# Designing a minibinder for a GntR-type domain

A tyrosine on a β-strand, with a broad aromatic ring and a hydroxyl at its tip, is the landmark of this binding site. It belongs to an HTH gntR-type domain-containing protein from Acrocarpospora macrocephala.

Target sequence: MPEFQRRHDVHLWVQIYDTVRERIEDGTYPAGMSIPSESEMVDEFKAARNTVRKALRHLRDDGWIYTVAQLGSFPAAPSDPMSPPGRPPRQ

Starting binder, 84 residues: QLPPPSQAEIDAFLELIRRVIREYLKKNPRIKSGKDVTEKDAKAIAKLIVRQARKEGKYAEALIFTVEHKFSVKIARNFVADLQ

Predicted complex (target, then binder):
């Protein structure tokens, strides 16, 4: 996987969200397999656990992943493959 | 790409995992806590989960495939710890 490069003009959870979404879209995180765990993402993104959890919650709310307790989180199929990839509106 | 499984299907799959692990623990009394679970145990448990899930034939392939390929000793230990 390409190395994650932190941008300081964007909230870290948003950058994690965008990175995970992009990896789902380009097949780096394939359907049918779990995405990396929270702990693995904490290590990769050099982020606090709550920051990773915030990104994952938004990914789940927006339909990019679903979570199976104790087993992991998984790419969800987009409801429409032509759905625009975009940053969710966040306050 | 397949639709995500329903919450009911997810819950049933988690219960299947718990059933398989409970039977494994009964047959392997050396395992008294999660820390006793070895990589060999995790692989054996994963194979048993996959076999039973395919036999029942009511679970999304994404769930089965993840157990087949990503059921680590860490995950197995967590399940065992939660059953105790």
């Amino acid at each position: 996987m390409p190395e994650f490069q932190r941008r300081h003009d964007v909230h870290l959870w948003v950058q994690i969200y965008d990175t995970v979404r992009e990896r789902i879209e380009d097949g780096t995180y394939p359907a049918g397999m779990s995405i990396p765990s929270e702990s693995e993402m904490v290590d990769e993104f050099k982020a606090a656990r709550n920051t990773v959890r915030k990104a994952l919650r938004h990914l789940r709310d927006d339909g990019w992943i679903y979570t199976v307790a104790q087993l992991g989180s998984f790419p969800a199929a987009p409801s429409d493959p032509m759905s625009p990839p975009g940053r969710p509106p966040r306050q | 790409q397949l639709p995500p499984p329903s919450q009911a299907e997810i819950d049933a799959f988690l219960e299947l995992i718990r059933r398989v692990i409970r039977e494994y623990l009964k047959k392997n009394p050396r395992i008294k806590s999660g820390k006793d679970v070895t990589e060999k145990d995790a692989k054996a448990i994963a194979k048993l989960i996959v076999r039973q899930a395919r036999k029942e034939g009511k679970y999304a392939e994404a769930l089965i495939f993840t157990v087949e390929h990503k059921f680590s000793v860490k995950i197995a230990r967590n399940f065992v710890a939660d059953l105790q």

All structures and outcomes here come from computed predictions of the interface, not from measurements of binding.

That tyrosine is target Y66, and nearby strands carry target V68, L71 and F74. Each trial makes one or two swaps in the incumbent, the best design so far. Residues belong to the binder unless marked as the target's.

## Trial 1: K70Q

K70, in helix 3, hydrogen-bonds to the backbone of target S34. The swap to glutamine is predicted to improve binding and is carried forward. Q70 hydrogen-bonds to target S34 and lies against target M33 and F74, where a neutral amide may fit better than a charge. Elsewhere, Q1 gains contacts with target I24, A31 and A76, while F13, A62 and F65 lose contacts.

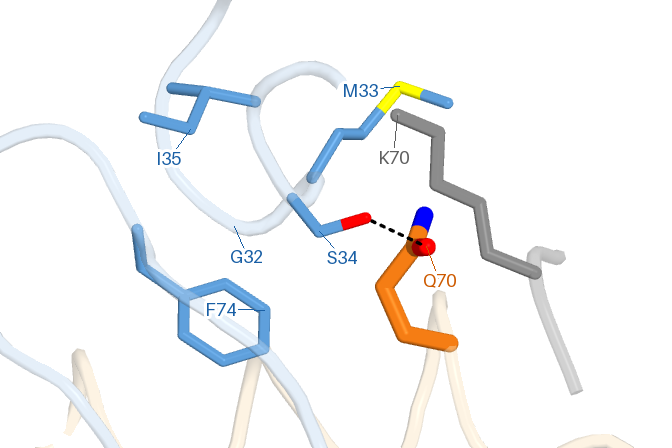
K70Q beside target M33, S34 and F74, with the old side chain gray, the new one orange and target residues blue. Each close-up shows one of several predicted models, with close polar atoms joined by dashes; the description keeps to bonds found in a majority of the models.

## Trial 2: I75R and F79Y

In helix 4, I75 rests against target L71 and F79 against target Q70. Predicted binding is about unchanged, so the incumbent stays. Both contacts survive, and Y79 adds a hydrogen bond to the backbone of target A69, with no evident net benefit.

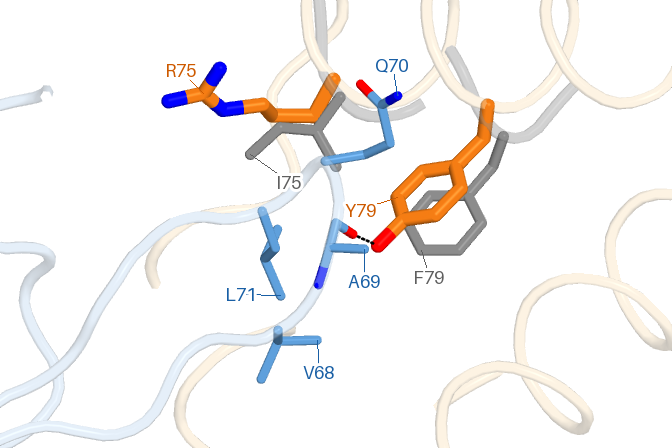
I75R and F79Y with target A69, Q70 and L71.

## Trial 3: P5L

P5, in the N-terminal loop, sits against target Y66. With leucine here, the design is far less likely to bind, by the model, and cannot be placed reliably. Proline probably both stiffens the loop and presents a compact ring to the tyrosine.

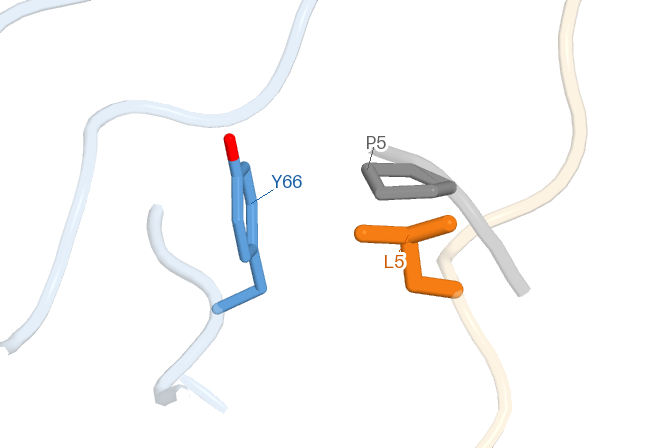
P5L next to target Y66.

## Trial 4: L2W and H69L

L2 makes a backbone-to-backbone hydrogen bond with target A77, and H69 in helix 3 touches target M33. This pair gives a poorer predicted binder. W2 contacts target A77 without that bond, L69 meets target G32, and Q1 loses the contacts gained in trial 1. A loosened N-terminus may be the cost, though either swap could contribute.

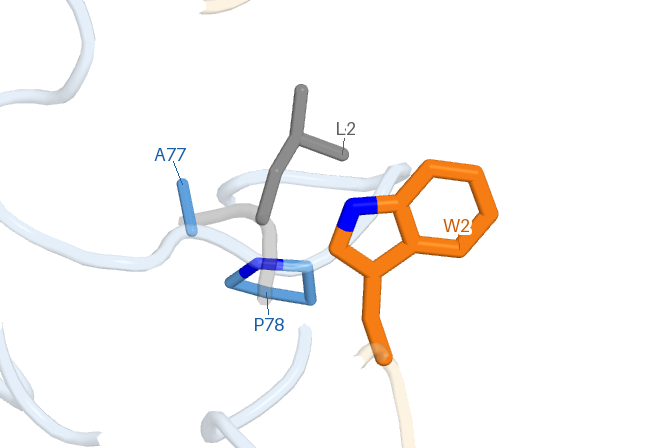
L2W near target A77 and P78, with the old binder superimposed on the new pose.

## Trial 5: L2I and I75A

These swaps replace L2, backbone-bonded to target A77, and I75, which covers target L71. Together they are predicted to impair binding. I2 has no stable contact, and the small A75 only grazes target Q70 and L71. A new hydrogen bond from N78 to target Q70 apparently cannot compensate.

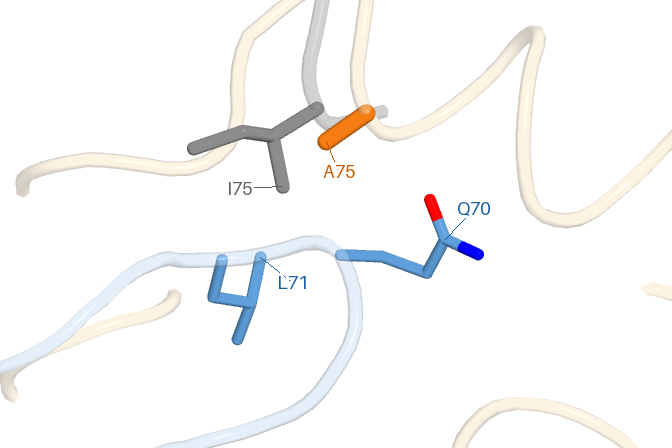
I75A beside target Q70 and L71.

## Trial 6: L14M

L14, in helix 1, leans on target V68. Methionine makes a much poorer predicted binder, with no dependable placement. Both side chains are hydrophobic, so leucine's particular shape seems to matter.

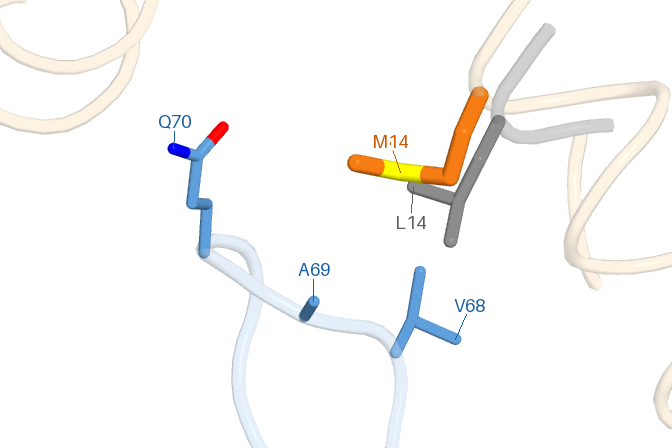
L14M with target V68, A69 and Q70.

## Trial 7: P3L and L63F

P3 brushes target A76, A77 and S79, while L63 in helix 3 brushes target Y66 and V68. The double swap is predicted to impair binding severely. F63 makes fuller contact with the same partners, but L3 has no lasting contact and the binder shifts. The larger ring may displace it, or losing proline may slacken the loop.

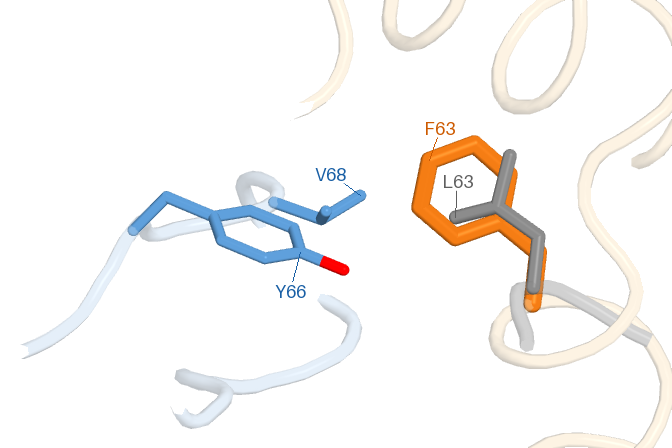
L63F near target Y66 and V68, with the old binder superimposed on the new pose.

## Trial 8: T66I

T66, in helix 3, contacts target Y66 and F74. By the model, the variant is about as likely to bind as the incumbent, and it is not kept. Isoleucine, β-branched like threonine, touches the same rings, suggesting that the hydroxyl is dispensable.

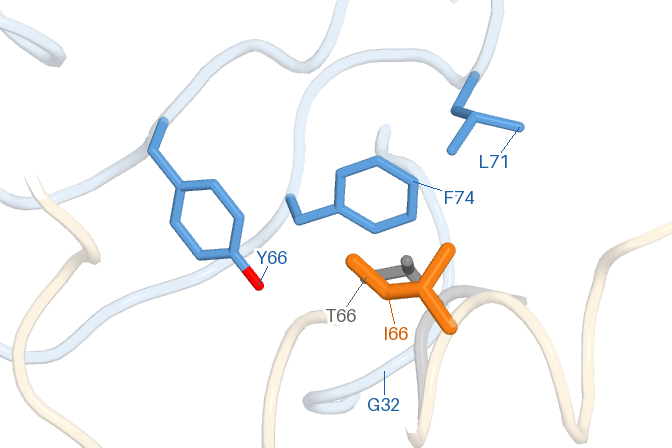
T66I with target Y66, L71 and F74.

## Trial 9: P5R and L14I

P5 lies against target Y66, and L14 against target V68. The result is a poorer predicted binder. R5 finds no steady partner, although P3 now reaches target Y66, and I14 touches target V68 and A69. Losing the proline is a plausible cause, but the swaps cannot be separated.

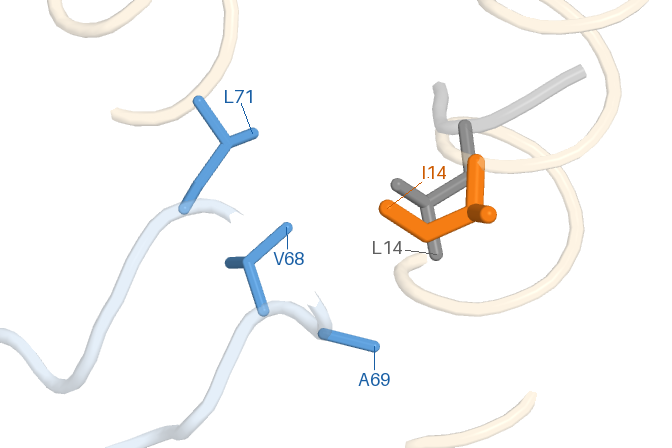
L14I among target V68, A69 and L71.

## Trial 10: L14Y and F79L

L14 meets target V68, and F79 meets target Q70. By the model, this design is much less likely to bind, and its position is uncertain. Tyrosine may be the wrong shape for position 14, while leucine at 79 gives up a broad aromatic face.

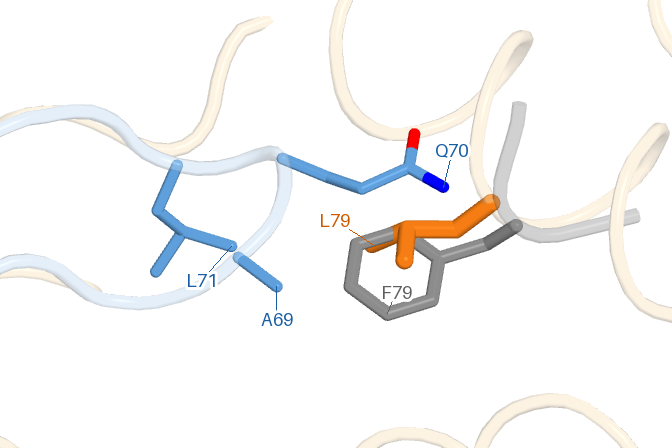
F79L near target A69, Q70 and L71.

## Trial 11: F65H and I75M

F65, in helix 3, skims target G32, while I75 contacts target L71. The pair is predicted to impair binding. H65 lightly touches target G32 and M33, and M75 still reaches target L71. The distant L2 loses its backbone bond to target A77, which these local contacts do not explain.

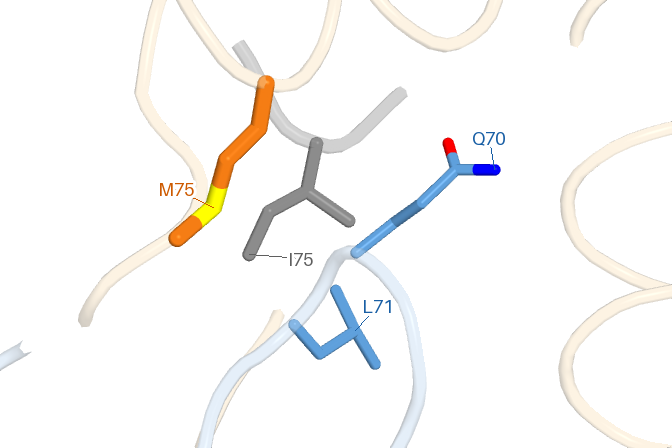
I75M with target Q70 and L71.

## Trial 12: P3G and I75L

P3 sits at the fringe of target A76, A77 and S79, and I75 lies against target L71. The outcome is a far poorer predicted binder, for which no trustworthy arrangement emerges. Glycine may leave the loop too flexible, though leucine could share the blame.

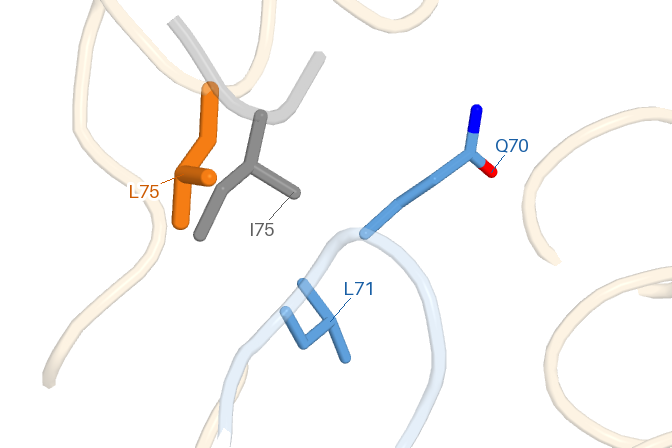
I75L beside target Q70 and L71.

## Trial 13: F65R and H69N

In helix 3, F65 grazes target G32 and H69 rests on target M33. This design is more likely to bind, by the model, and becomes the incumbent. R65 remains peripheral, while N69 hydrogen-bonds to the backbone of target G32. A short amide plausibly suits glycine's accessible backbone, but neither swap is tested alone.

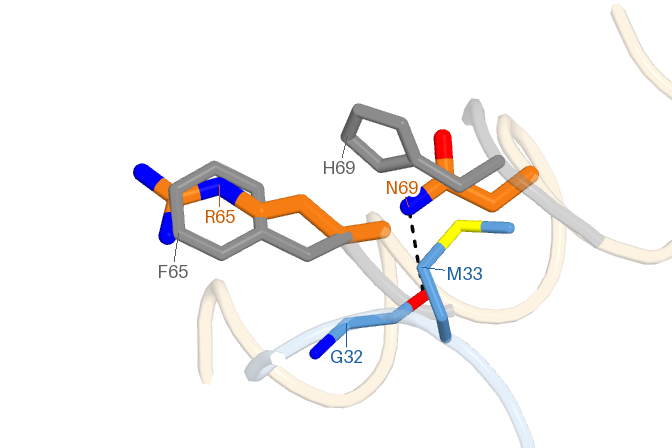
F65R and H69N with target G32 and M33.

## Trial 14: T66R

In the new incumbent, T66 touches target F74. Arginine here is predicted to impair binding sharply. R66 contacts target G32 and F74 and hydrogen-bonds to target Y66, but N69 loses its bond to target G32 and Q70 leaves target F74. The long, charged side chain probably crowds its neighbours.

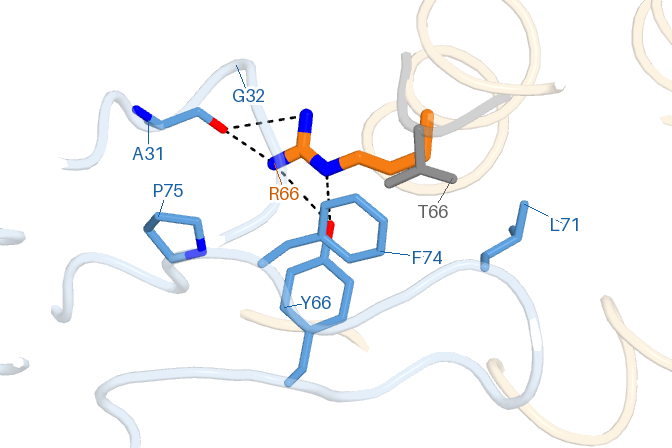
T66R among target G32, Y66 and F74.

## Trial 15: P3G and T66M

P3 now contacts target S79, and T66 contacts target F74. The variant is far less likely to bind, by the model. M66 reaches target V68, L71 and F74, but G3 only brushes target A77, and Q1 and L2 lose their hold on that residue. As in trial 12, loop flexibility is a suspect.

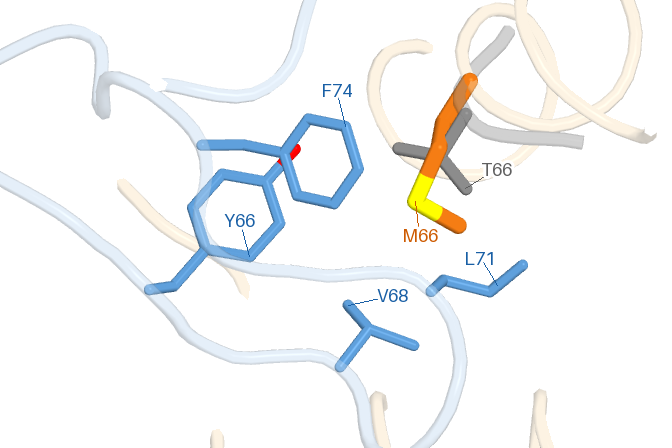
T66M with target V68, L71 and F74.

## Trial 16: Q1N and T66I

Q1 spreads across target I24, A31, P75, A76 and A77, while T66 meets target F74. These swaps yield a better predicted binder, and both are carried forward. The shorter N1 keeps only target A76 and A77, while I66 bridges target Y66, L71 and F74. That hydrophobic fit looks favorable, yet T66I alone made little difference in trial 8, so the gain may depend on Q1N or the swaps from trial 13.

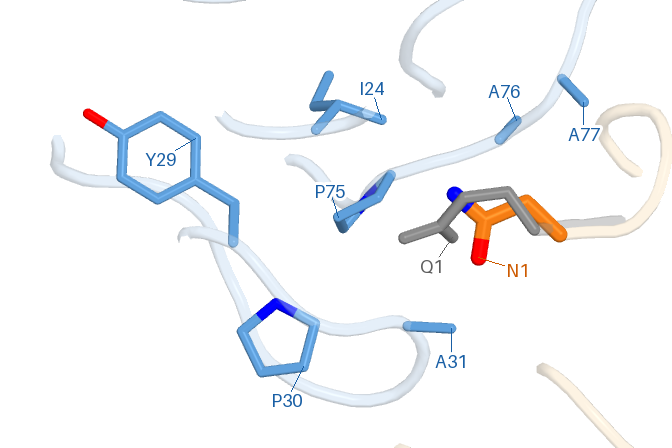
Q1N near target I24, A31, A76 and A77.

## Trial 17: I10N

I10, in helix 1, nestles against target Y66 and V68. Asparagine gives a much poorer predicted binder. N10 hydrogen-bonds to the backbone of target T67 and still touches target V68, but loses target Y66, and L2's backbone bond disappears. A polar bond seems a poor substitute for hydrophobic cover here.

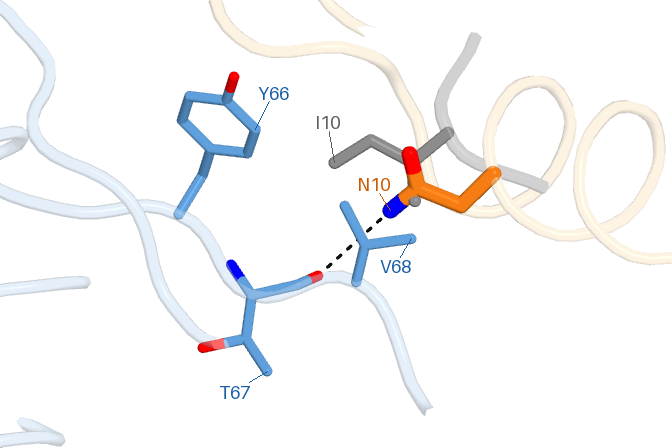
I10N with target Y66, T67 and V68.

## Trial 18: L63S and F71I

L63 lightly contacts target Y66 and V68, and the loop residue F71 skims target L71. Changing both is predicted to impair binding greatly. S63 has no consistent contact, and I71 stays marginal. Such small interface changes do not explain the drop; the original residues may support the binder's fold.

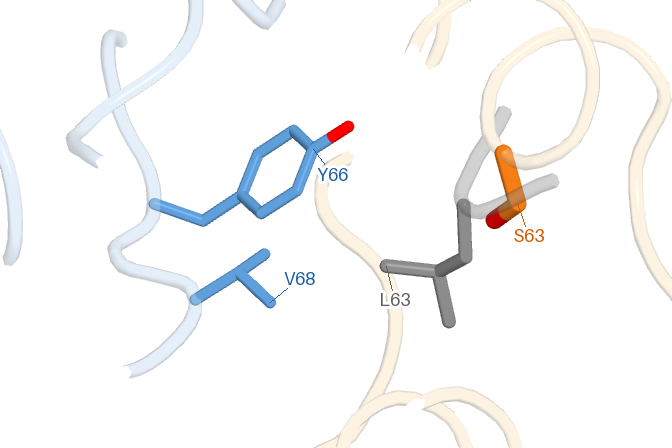
L63S near target Y66 and V68.

## What this target wants

The best design comes from trial 16 and carries Q1N, F65R, T66I, H69N and K70Q. It is a far better predicted binder than the start, with a confidently modelled interface.

Final sequence: NLPPPSQAEIDAFLELIRRVIREYLKKNPRIKSGKDVTEKDAKAIAKLIVRQARKEGKYAEALIRIVENQFSVKIARNFVADLQ

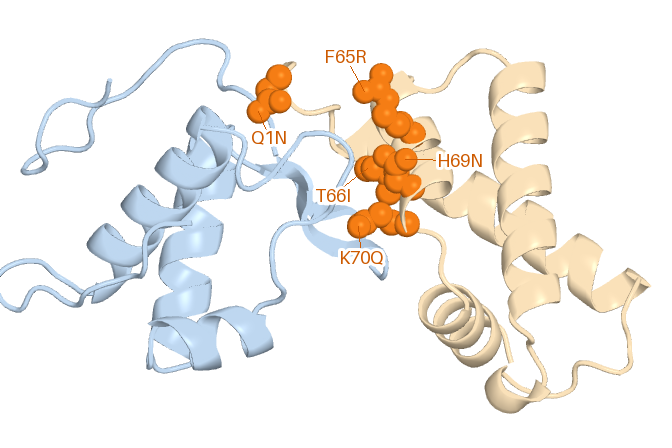
The final complex, with the target pale blue, the binder pale orange and side chains that differ from the start as orange spheres.

The predictions favor a hydrophobic centre with closely matched shapes: P4, P5 and I10 against target Y66, I10 and L14 against target V68, and compact I66 across target Y66, L71 and F74. I75 and F79 cover target L71, although the R75 and Y79 pair is tolerated.

At the edges, they favor neutral amides, with Q70 bonding to target S34 and, less certainly, N69 to target G32. D82 bonds to target Q70, and L2's backbone to target A77.

The models argue against leucine at 5, asparagine at 10, methionine at 14 and arginine at 66. Replacing L2, P3 or L63 also looks risky, though those swaps come only in pairs. An added hydrogen bond is unlikely to pay if it disturbs the surrounding fit.